Target, a bacterial DUF4160 domain-containing protein: MHENIAVWTDREPTLEEELAALGEEDIVEMANLPPEWTGVLVHVFISTALGKHGPRVKLYPKKGRGMPSASISIGPDPRVLASSLDDRELARIAPKALEWVALNHEALTRFWFDGHALDIADVADFGRSLTKV

Starting design, a 74-residue minibinder: SKKRIKVTPAVEKVGGNFVIFIRFKKGDDDESEDDVIKKIIEEMKKKDKKISDKEAEDLIENFLSELEDFFEPQ

Here is the predicted structure of the unmutated complex.
Amino acid sequence: MHENIAVWTDREPTLEEELAALGEEDIVEMANLPPEWTGVLVHVFISTALGKHGPRVKLYPKKGRGMPSASISIGPDPRVLASSLDDRELARIAPKALEWVALNHEALTRFWFDGHALDIADVADFGRSLTKV
Amino acid sequence: SKKRIKVTPAVEKVGGNFVIFIRFKKGDDDESEDDVIKKIIEEMKKKDKKISDKEAEDLIENFLSELEDFFEPQ
């Protein structure tokens, strides 16, 4: 049975649900999603909740320590939160990344808050299930 | 209690790309950065024995950069 999103949005989280989300700071899951899965021009790094950040993904055009990156907020109207990419590179990659996040924002939000409960095989299935742009 | 990090990696190869899934769990065990890197490289080599250590490390270092941002107060 396909359930309506409206039912979901009417609930206030319990204290236990709020603590579970915060308690997950002892476990972080991460994955790099390749262009073959996303349609985004560079690898997209997803994670579960990390420190004090709000939901976001990272874009890394180049591999290596300390390489330039961009952060994209997860939501129905995503935006670039921060970038160390040069302007031309950001302009090249951001449009498809923003489109991809907008298209998948509900699933990415669930992964950020609840993904800690997945085993590694389930994380892989999650990554494959996302809508490609 | 004292926090420590345990790393559980899994790797798949998709076309010409590695897809790495990593769980980091804080606890009492202490793994050095070098131990984490070696552990992930072993998993990557199970999927492609010919990958060089340098090539593997570069991808892993994107993940480690994310952990540094997580642990830094800013």

The site centred on the target strand from Ile27 to Asn32, which paired with the binder's second strand. On one side lay a hydrophobic patch formed by the target's Pro34, Trp37, Ile120, Val123 and Ala124. On the other, the binder's second helix covered target Met30 and Phe45 and reached a basic region including Arg56, Lys58, Lys63 and Arg65. All structures and binding outcomes here are predictions, with no measured affinities behind them.

Each candidate was compared with the parent sequence, the best design up to that point. Mutations are always in the binder, and the residues they touch are the target's.

Candidate 1 carried N17V, F21I and L59E. Asn17 had hydrogen-bonded to target Glu36 and His43, Phe21 had filled the hydrophobic patch, and Leu59 had rested against Lys63. The modelled interface deteriorated sharply. The binder shifted, Val17 made neither hydrogen bond, and Ile21 kept only Ile120 from the patch. Glu59 formed a salt bridge with Lys63, but this probably could not offset the losses along the strand.

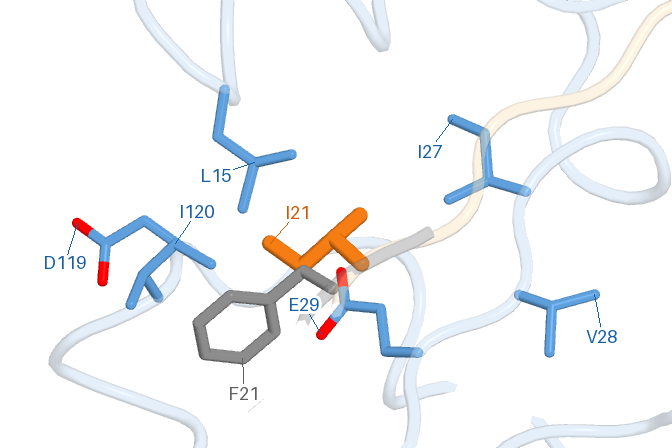
F21I near target Leu15, Glu29 and Ile120, with the old binder laid onto the new pose, the old side chain gray, the new one orange and the target's residues blue. Dashes in these pictures mark polar contacts in a single prediction; the text follows the consensus of the predictions, so the two can differ.

Candidate 2 combined N17L, again at the partner of target Glu36 and His43, with E33L, at a glutamate paired with target Arg65. It was a poorer predicted binder. Leu17 touched Pro34 and Glu36 without hydrogen bonding, and Leu33 lay against Glu16 instead of Arg65. Both leucines gave up polar interactions, so either could have been responsible.

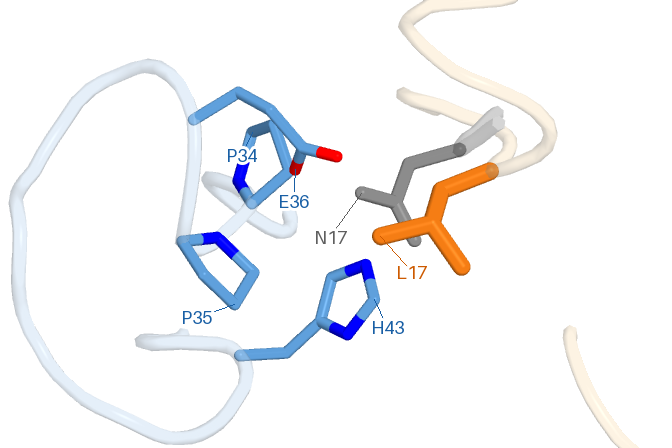
N17L beside target Pro34, Glu36 and His43.

Candidate 3 brought F24V, L67I and D69E. Phe24 had paired through its backbone with target Val28, Leu67 had touched Met30, and Asp69 had no lasting partner. The result was a predicted gain, and this became the parent sequence. Val24 kept the pairing and also nestled against Val28, Ile67 stayed on Met30, and Glu69 formed salt bridges with Arg56 and Lys58. Valine suits strands and glutamate reaches farther than aspartate, so both may have helped.

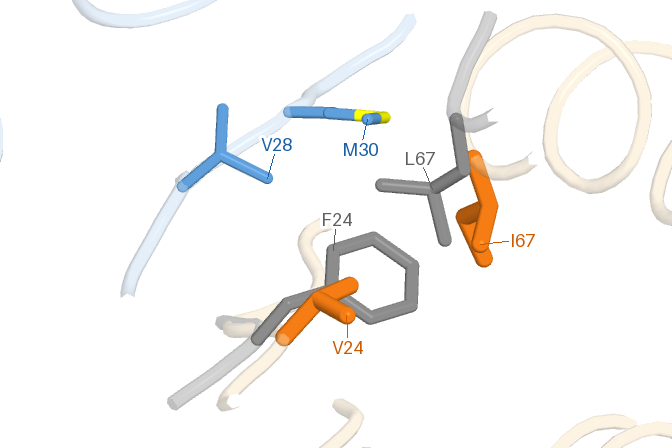
F24V and L67I with target Val28 and Met30.

Candidate 4 made A10L, where alanine touched target Ile120, and D30G, in a loop with no stable target contact. The modelled interface improved, and both mutations joined the parent sequence. Leu10 lay on Ile120, binder Phe21 regained contact with Trp37 and Ala124, and Gly30 remained off the interface. Leucine may have covered the patch more fully, though glycine could also have eased the loop.

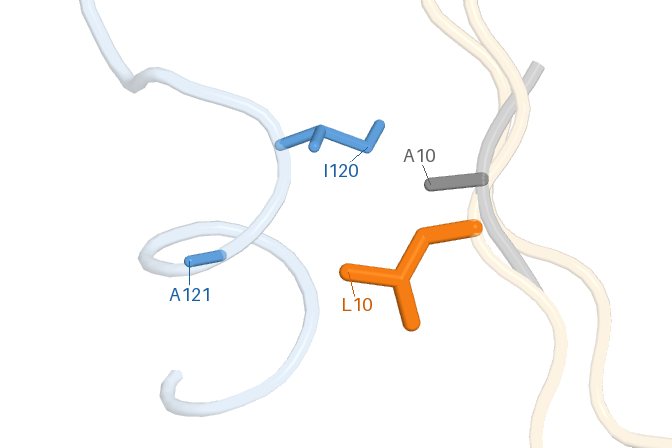
A10L next to target Ile120 and Ala121.

In candidate 5, P9A changed a residue without a regular partner, and E61L replaced a glutamate that lay along target Gly64 and paired with Arg65. Together they were expected to reduce affinity. Ala9 only grazed Ile120, Leu61 kept the packing without the salt bridge, and binder Glu69 lost Leu50 and Arg56. The contacts did not settle which change mattered.

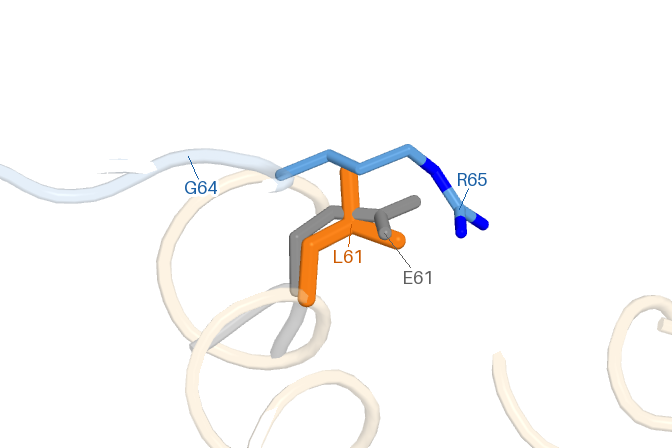
E61L alongside target Gly64 and Arg65.

Candidate 6 put E61L together with V19A and R23K. Val19 had sat on target Pro34 and Trp37, while Arg23 had paired with Glu29 and hydrogen-bonded to the backbone of His116 and Leu118. A predicted loss followed. Leu61 again lacked the Arg65 bridge, and Lys23 kept everything but His116. Ala19 retained its neighbours, but hydrogen bonds from binder Asn17 to His43 and binder Phe18 to Asn32 disappeared. The smaller side chain may have unsettled that end of the strand.

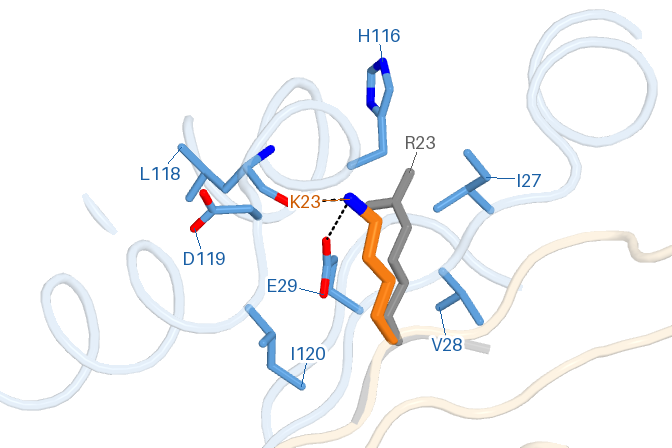
R23K among target Ile27, Glu29, His116 and Leu118.

Candidate 7 paired V19A, on target Pro34 and Trp37, with K26R, where the lysine's backbone bonded to target Asp26. This was a much poorer predicted binder. Arg26 touched Asp26 without the backbone bond, and the same His43 and Asn32 hydrogen bonds vanished as in candidate 6. That repetition pointed toward Ala19, and loosening both ends of the strand could explain the size of the drop.

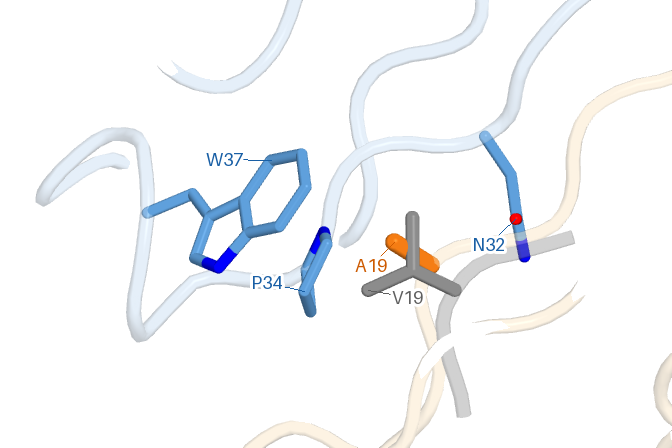
V19A with target Asn32, Pro34 and Trp37.

Candidate 8 tried F21L in the hydrophobic patch and E33R at a binder partner of target Arg65. The modelled interface deteriorated. Leu21 held most of the patch but missed Trp37, as isoleucine had, suggesting that the aromatic ring was needed to span it. Arg33 also put a positive charge beside Arg65, a second plausible cost.

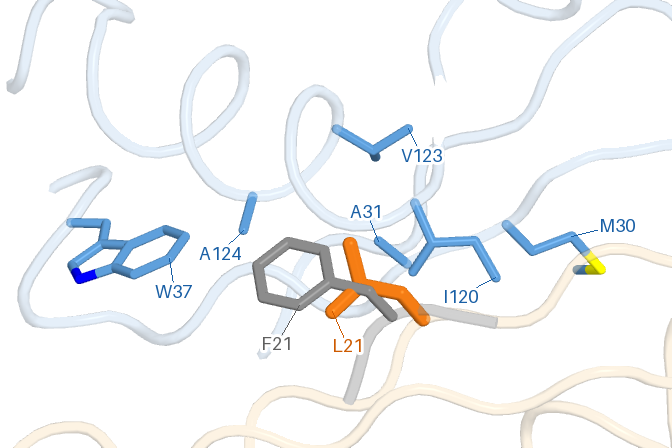
F21L among target Ala31, Trp37, Ile120, Val123 and Ala124.

Candidate 9 contained N62Q, E68I and E72N. Asn62 had sat against target Phe45, Tyr60 and Lys63 while bonding to the backbone of Lys62 and Gly64. Glu68 had paired with Arg65, and Glu72 had no consistent contact. The combination was expected to reduce affinity. Gln62 lost the Gly64 hydrogen bond, Ile68 merely brushed Arg65, and Asn72 found no partner. An overlong amide and less negative charge near a basic surface were both possible causes.

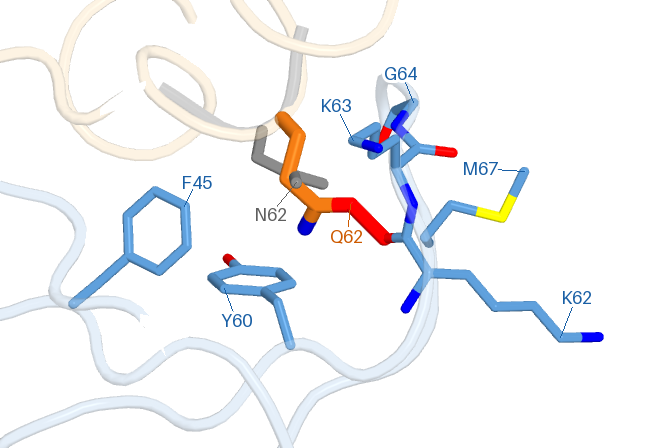
N62Q beside target Phe45, Tyr60, Lys62 and Gly64.

Candidate 10 combined I22L, R23K and E61L. Ile22 had met target Met30 through both backbone and side chain, Arg23 had bound Glu29, His116 and Leu118, and Glu61 had paired with Arg65. Predicted binding was about unchanged. Leu22 preserved the Met30 contacts, while Lys23 lost the His116 bond and Leu61 the salt bridge. Those interactions therefore looked dispensable, which cast more suspicion on P9A and V19A in candidates 5 and 6.

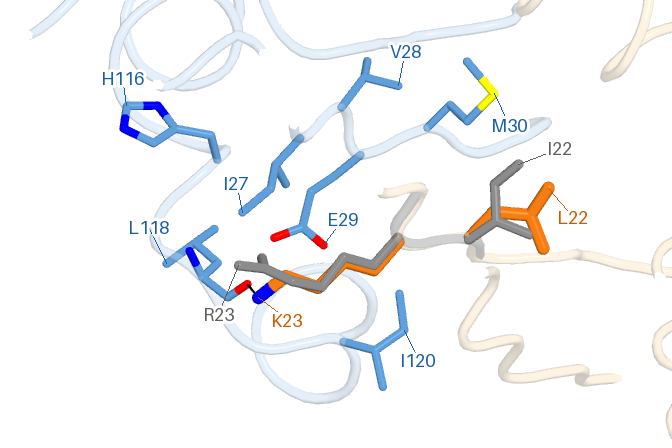
R23K and I22L along target Ile27, Glu29, Met30 and Leu118.

Candidate 11 introduced I22G, R23Y and N62Y, at the residues holding target Met30, Glu29 and the Lys62 and Gly64 backbone, respectively. The predicted loss was large. Gly22 kept only its backbone bond, Tyr23 touched Glu29 without a salt bridge, and Tyr62 reached Asn32 and His43 but made neither of asparagine's hydrogen bonds. Strand pairing also failed at binder Ile20 and Lys26, perhaps because glycine supports strands poorly, though all three mutations removed something.

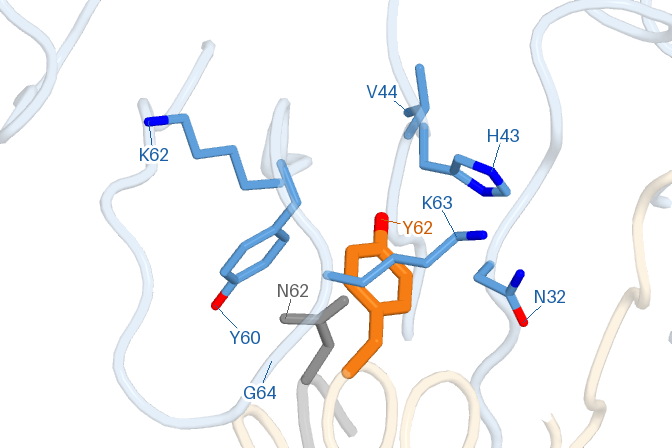
N62Y near target Asn32, His43, Tyr60 and Lys63.

Candidate 12 had T8V, R23E and E69S. Thr8 had only skimmed target Ile120, Arg23 had paired with Glu29, and Glu69 had engaged Leu50, His53 and Arg56. The modelled interface deteriorated badly. Val8 remained marginal, Glu23 faced the like charge of Glu29, and Ser69 made no lasting contact. Repulsion on the strand and a lost anchor on the helix probably both contributed.

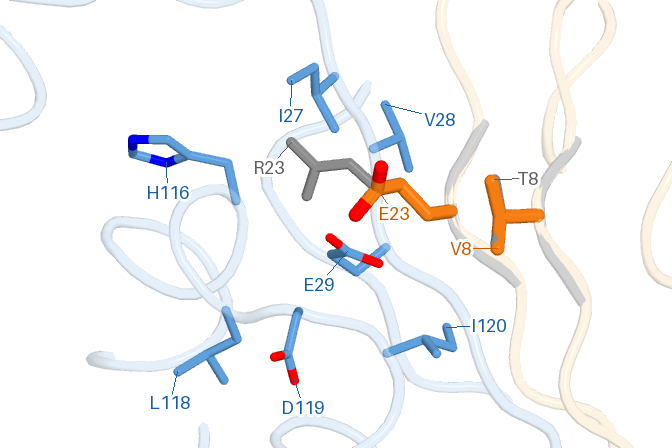
R23E and T8V with target Ile27, Glu29, Leu118 and Ile120.

The mutations in candidate 13 were L59F and F70L. Leu59 had leaned on target Lys63, and Phe70 had covered the stretch from Glu25 to Val28. They were expected to reduce affinity considerably. Phe59 stayed on Lys63, but Leu70 left that stretch for Met30 and Leu50, and binder Val24 lost its packing against Val28. The ring at 70 may have been securing this end of the interface, although L59F was not tested alone.

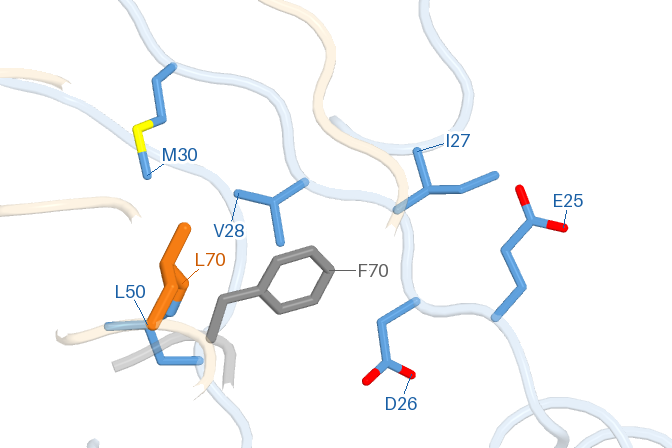
F70L with target Glu25 to Val28, Met30 and Leu50.

Candidate 14 joined I22L, at target Met30, to D58Y, where aspartate lay against Lys63 and Gly64 and shared a backbone bond with the latter. The modelled interface was about as good as the parent's. Both backbone bonds survived and Tyr58 still touched Lys63, though Leu22 no longer packed against Met30. These positions probably tolerated the changes because their main-chain contacts mattered most.

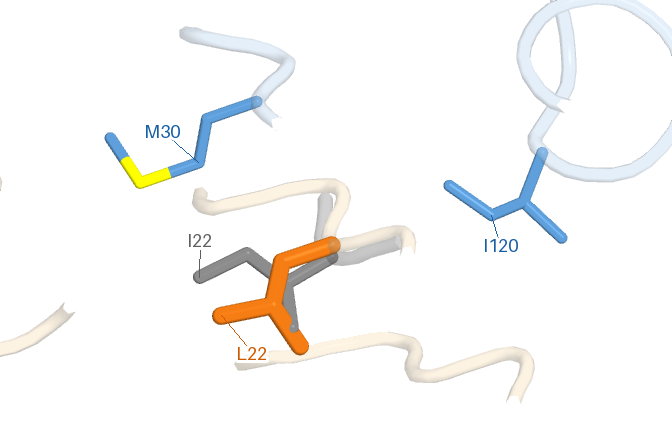
I22L near target Met30 and Ile120.

Candidate 15 carried F63Y, E69Q and P73A. Phe63 had been seated among target Met30, Ala31, Asn32 and Phe45, Glu69 had engaged Leu50, His53 and Arg56, and Pro73 had just reached Lys52. It was a far poorer predicted binder. Tyr63 added hydrogen bonds to the Ala31 and Asn32 backbone, Gln69 only brushed Lys58, and Ala73 touched Leu15. As with serine, losing the charge at 69 was a likely cost, and burying the tyrosine hydroxyl may have been another.

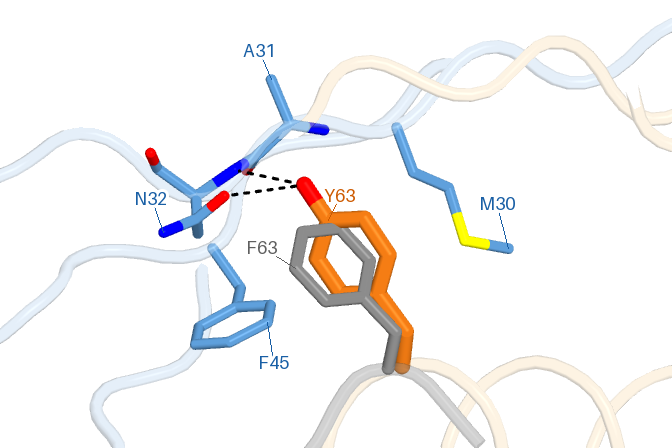
F63Y among target Met30, Ala31, Asn32 and Phe45.

Candidate 16 made I22L and R23K, at the partners of target Met30 and of Glu29, His116 and Leu118. There was no clear predicted gain or loss. Leu22 held Met30, and Lys23 kept Glu29 and Leu118, so lysine seemed an adequate substitute for arginine. The result matched candidate 10, suggesting that E61L had made little difference there.

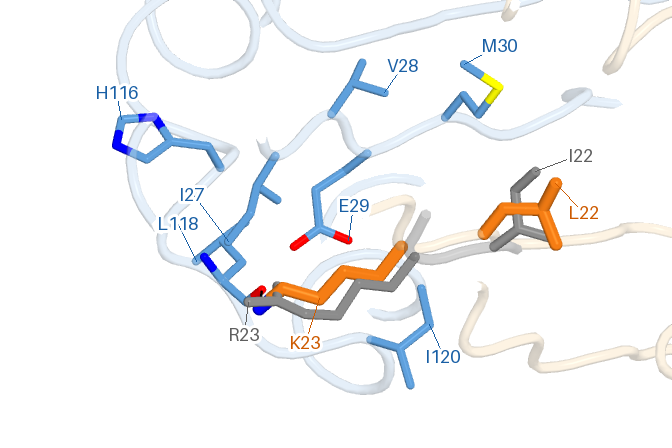
R23K and I22L beside target Glu29, Met30, His116 and Leu118.

The best design overall was candidate 4, which carried A10L, F24V, D30G, L67I and D69E. It was a better predicted binder than the start, with a confidently modelled interface.

Final sequence: SKKRIKVTPLVEKVGGNFVIFIRVKKGDDGESEDDVIKKIIEEMKKKDKKISDKEAEDLIENFLSEIEEFFEPQ

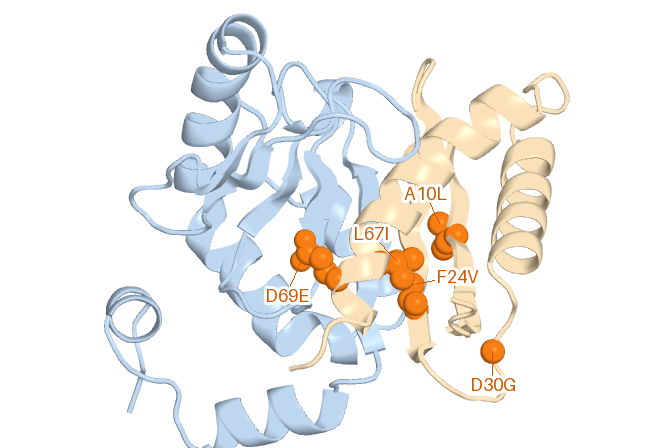
The whole final complex, with the target pale blue, the binder pale orange and side chains that differ from the start as orange spheres.

Most of the evidence came from combined mutations, but the predictions favored a binder strand paired with the target from Asp26 to Asn32. Along it, they favored Asn17 for target Glu36 and His43, Val19 and Phe21 for the Trp37 patch, isoleucine or leucine at 22, a positive charge at 23 facing Glu29, and Val24 against Val28. Binder Leu10 suited target Ile120. On the second helix, they favored a short amide at 62, phenylalanines at 63 and 70, Ile67 on target Met30, and glutamates toward the basic region, especially at 69. Binder positions 58 and 61 looked more forgiving. The changes to avoid were shrinking 19, 21 or 70, putting glycine at 22, stripping the polar groups from 17 or 69, and placing like charges opposite target Glu29 or Arg65.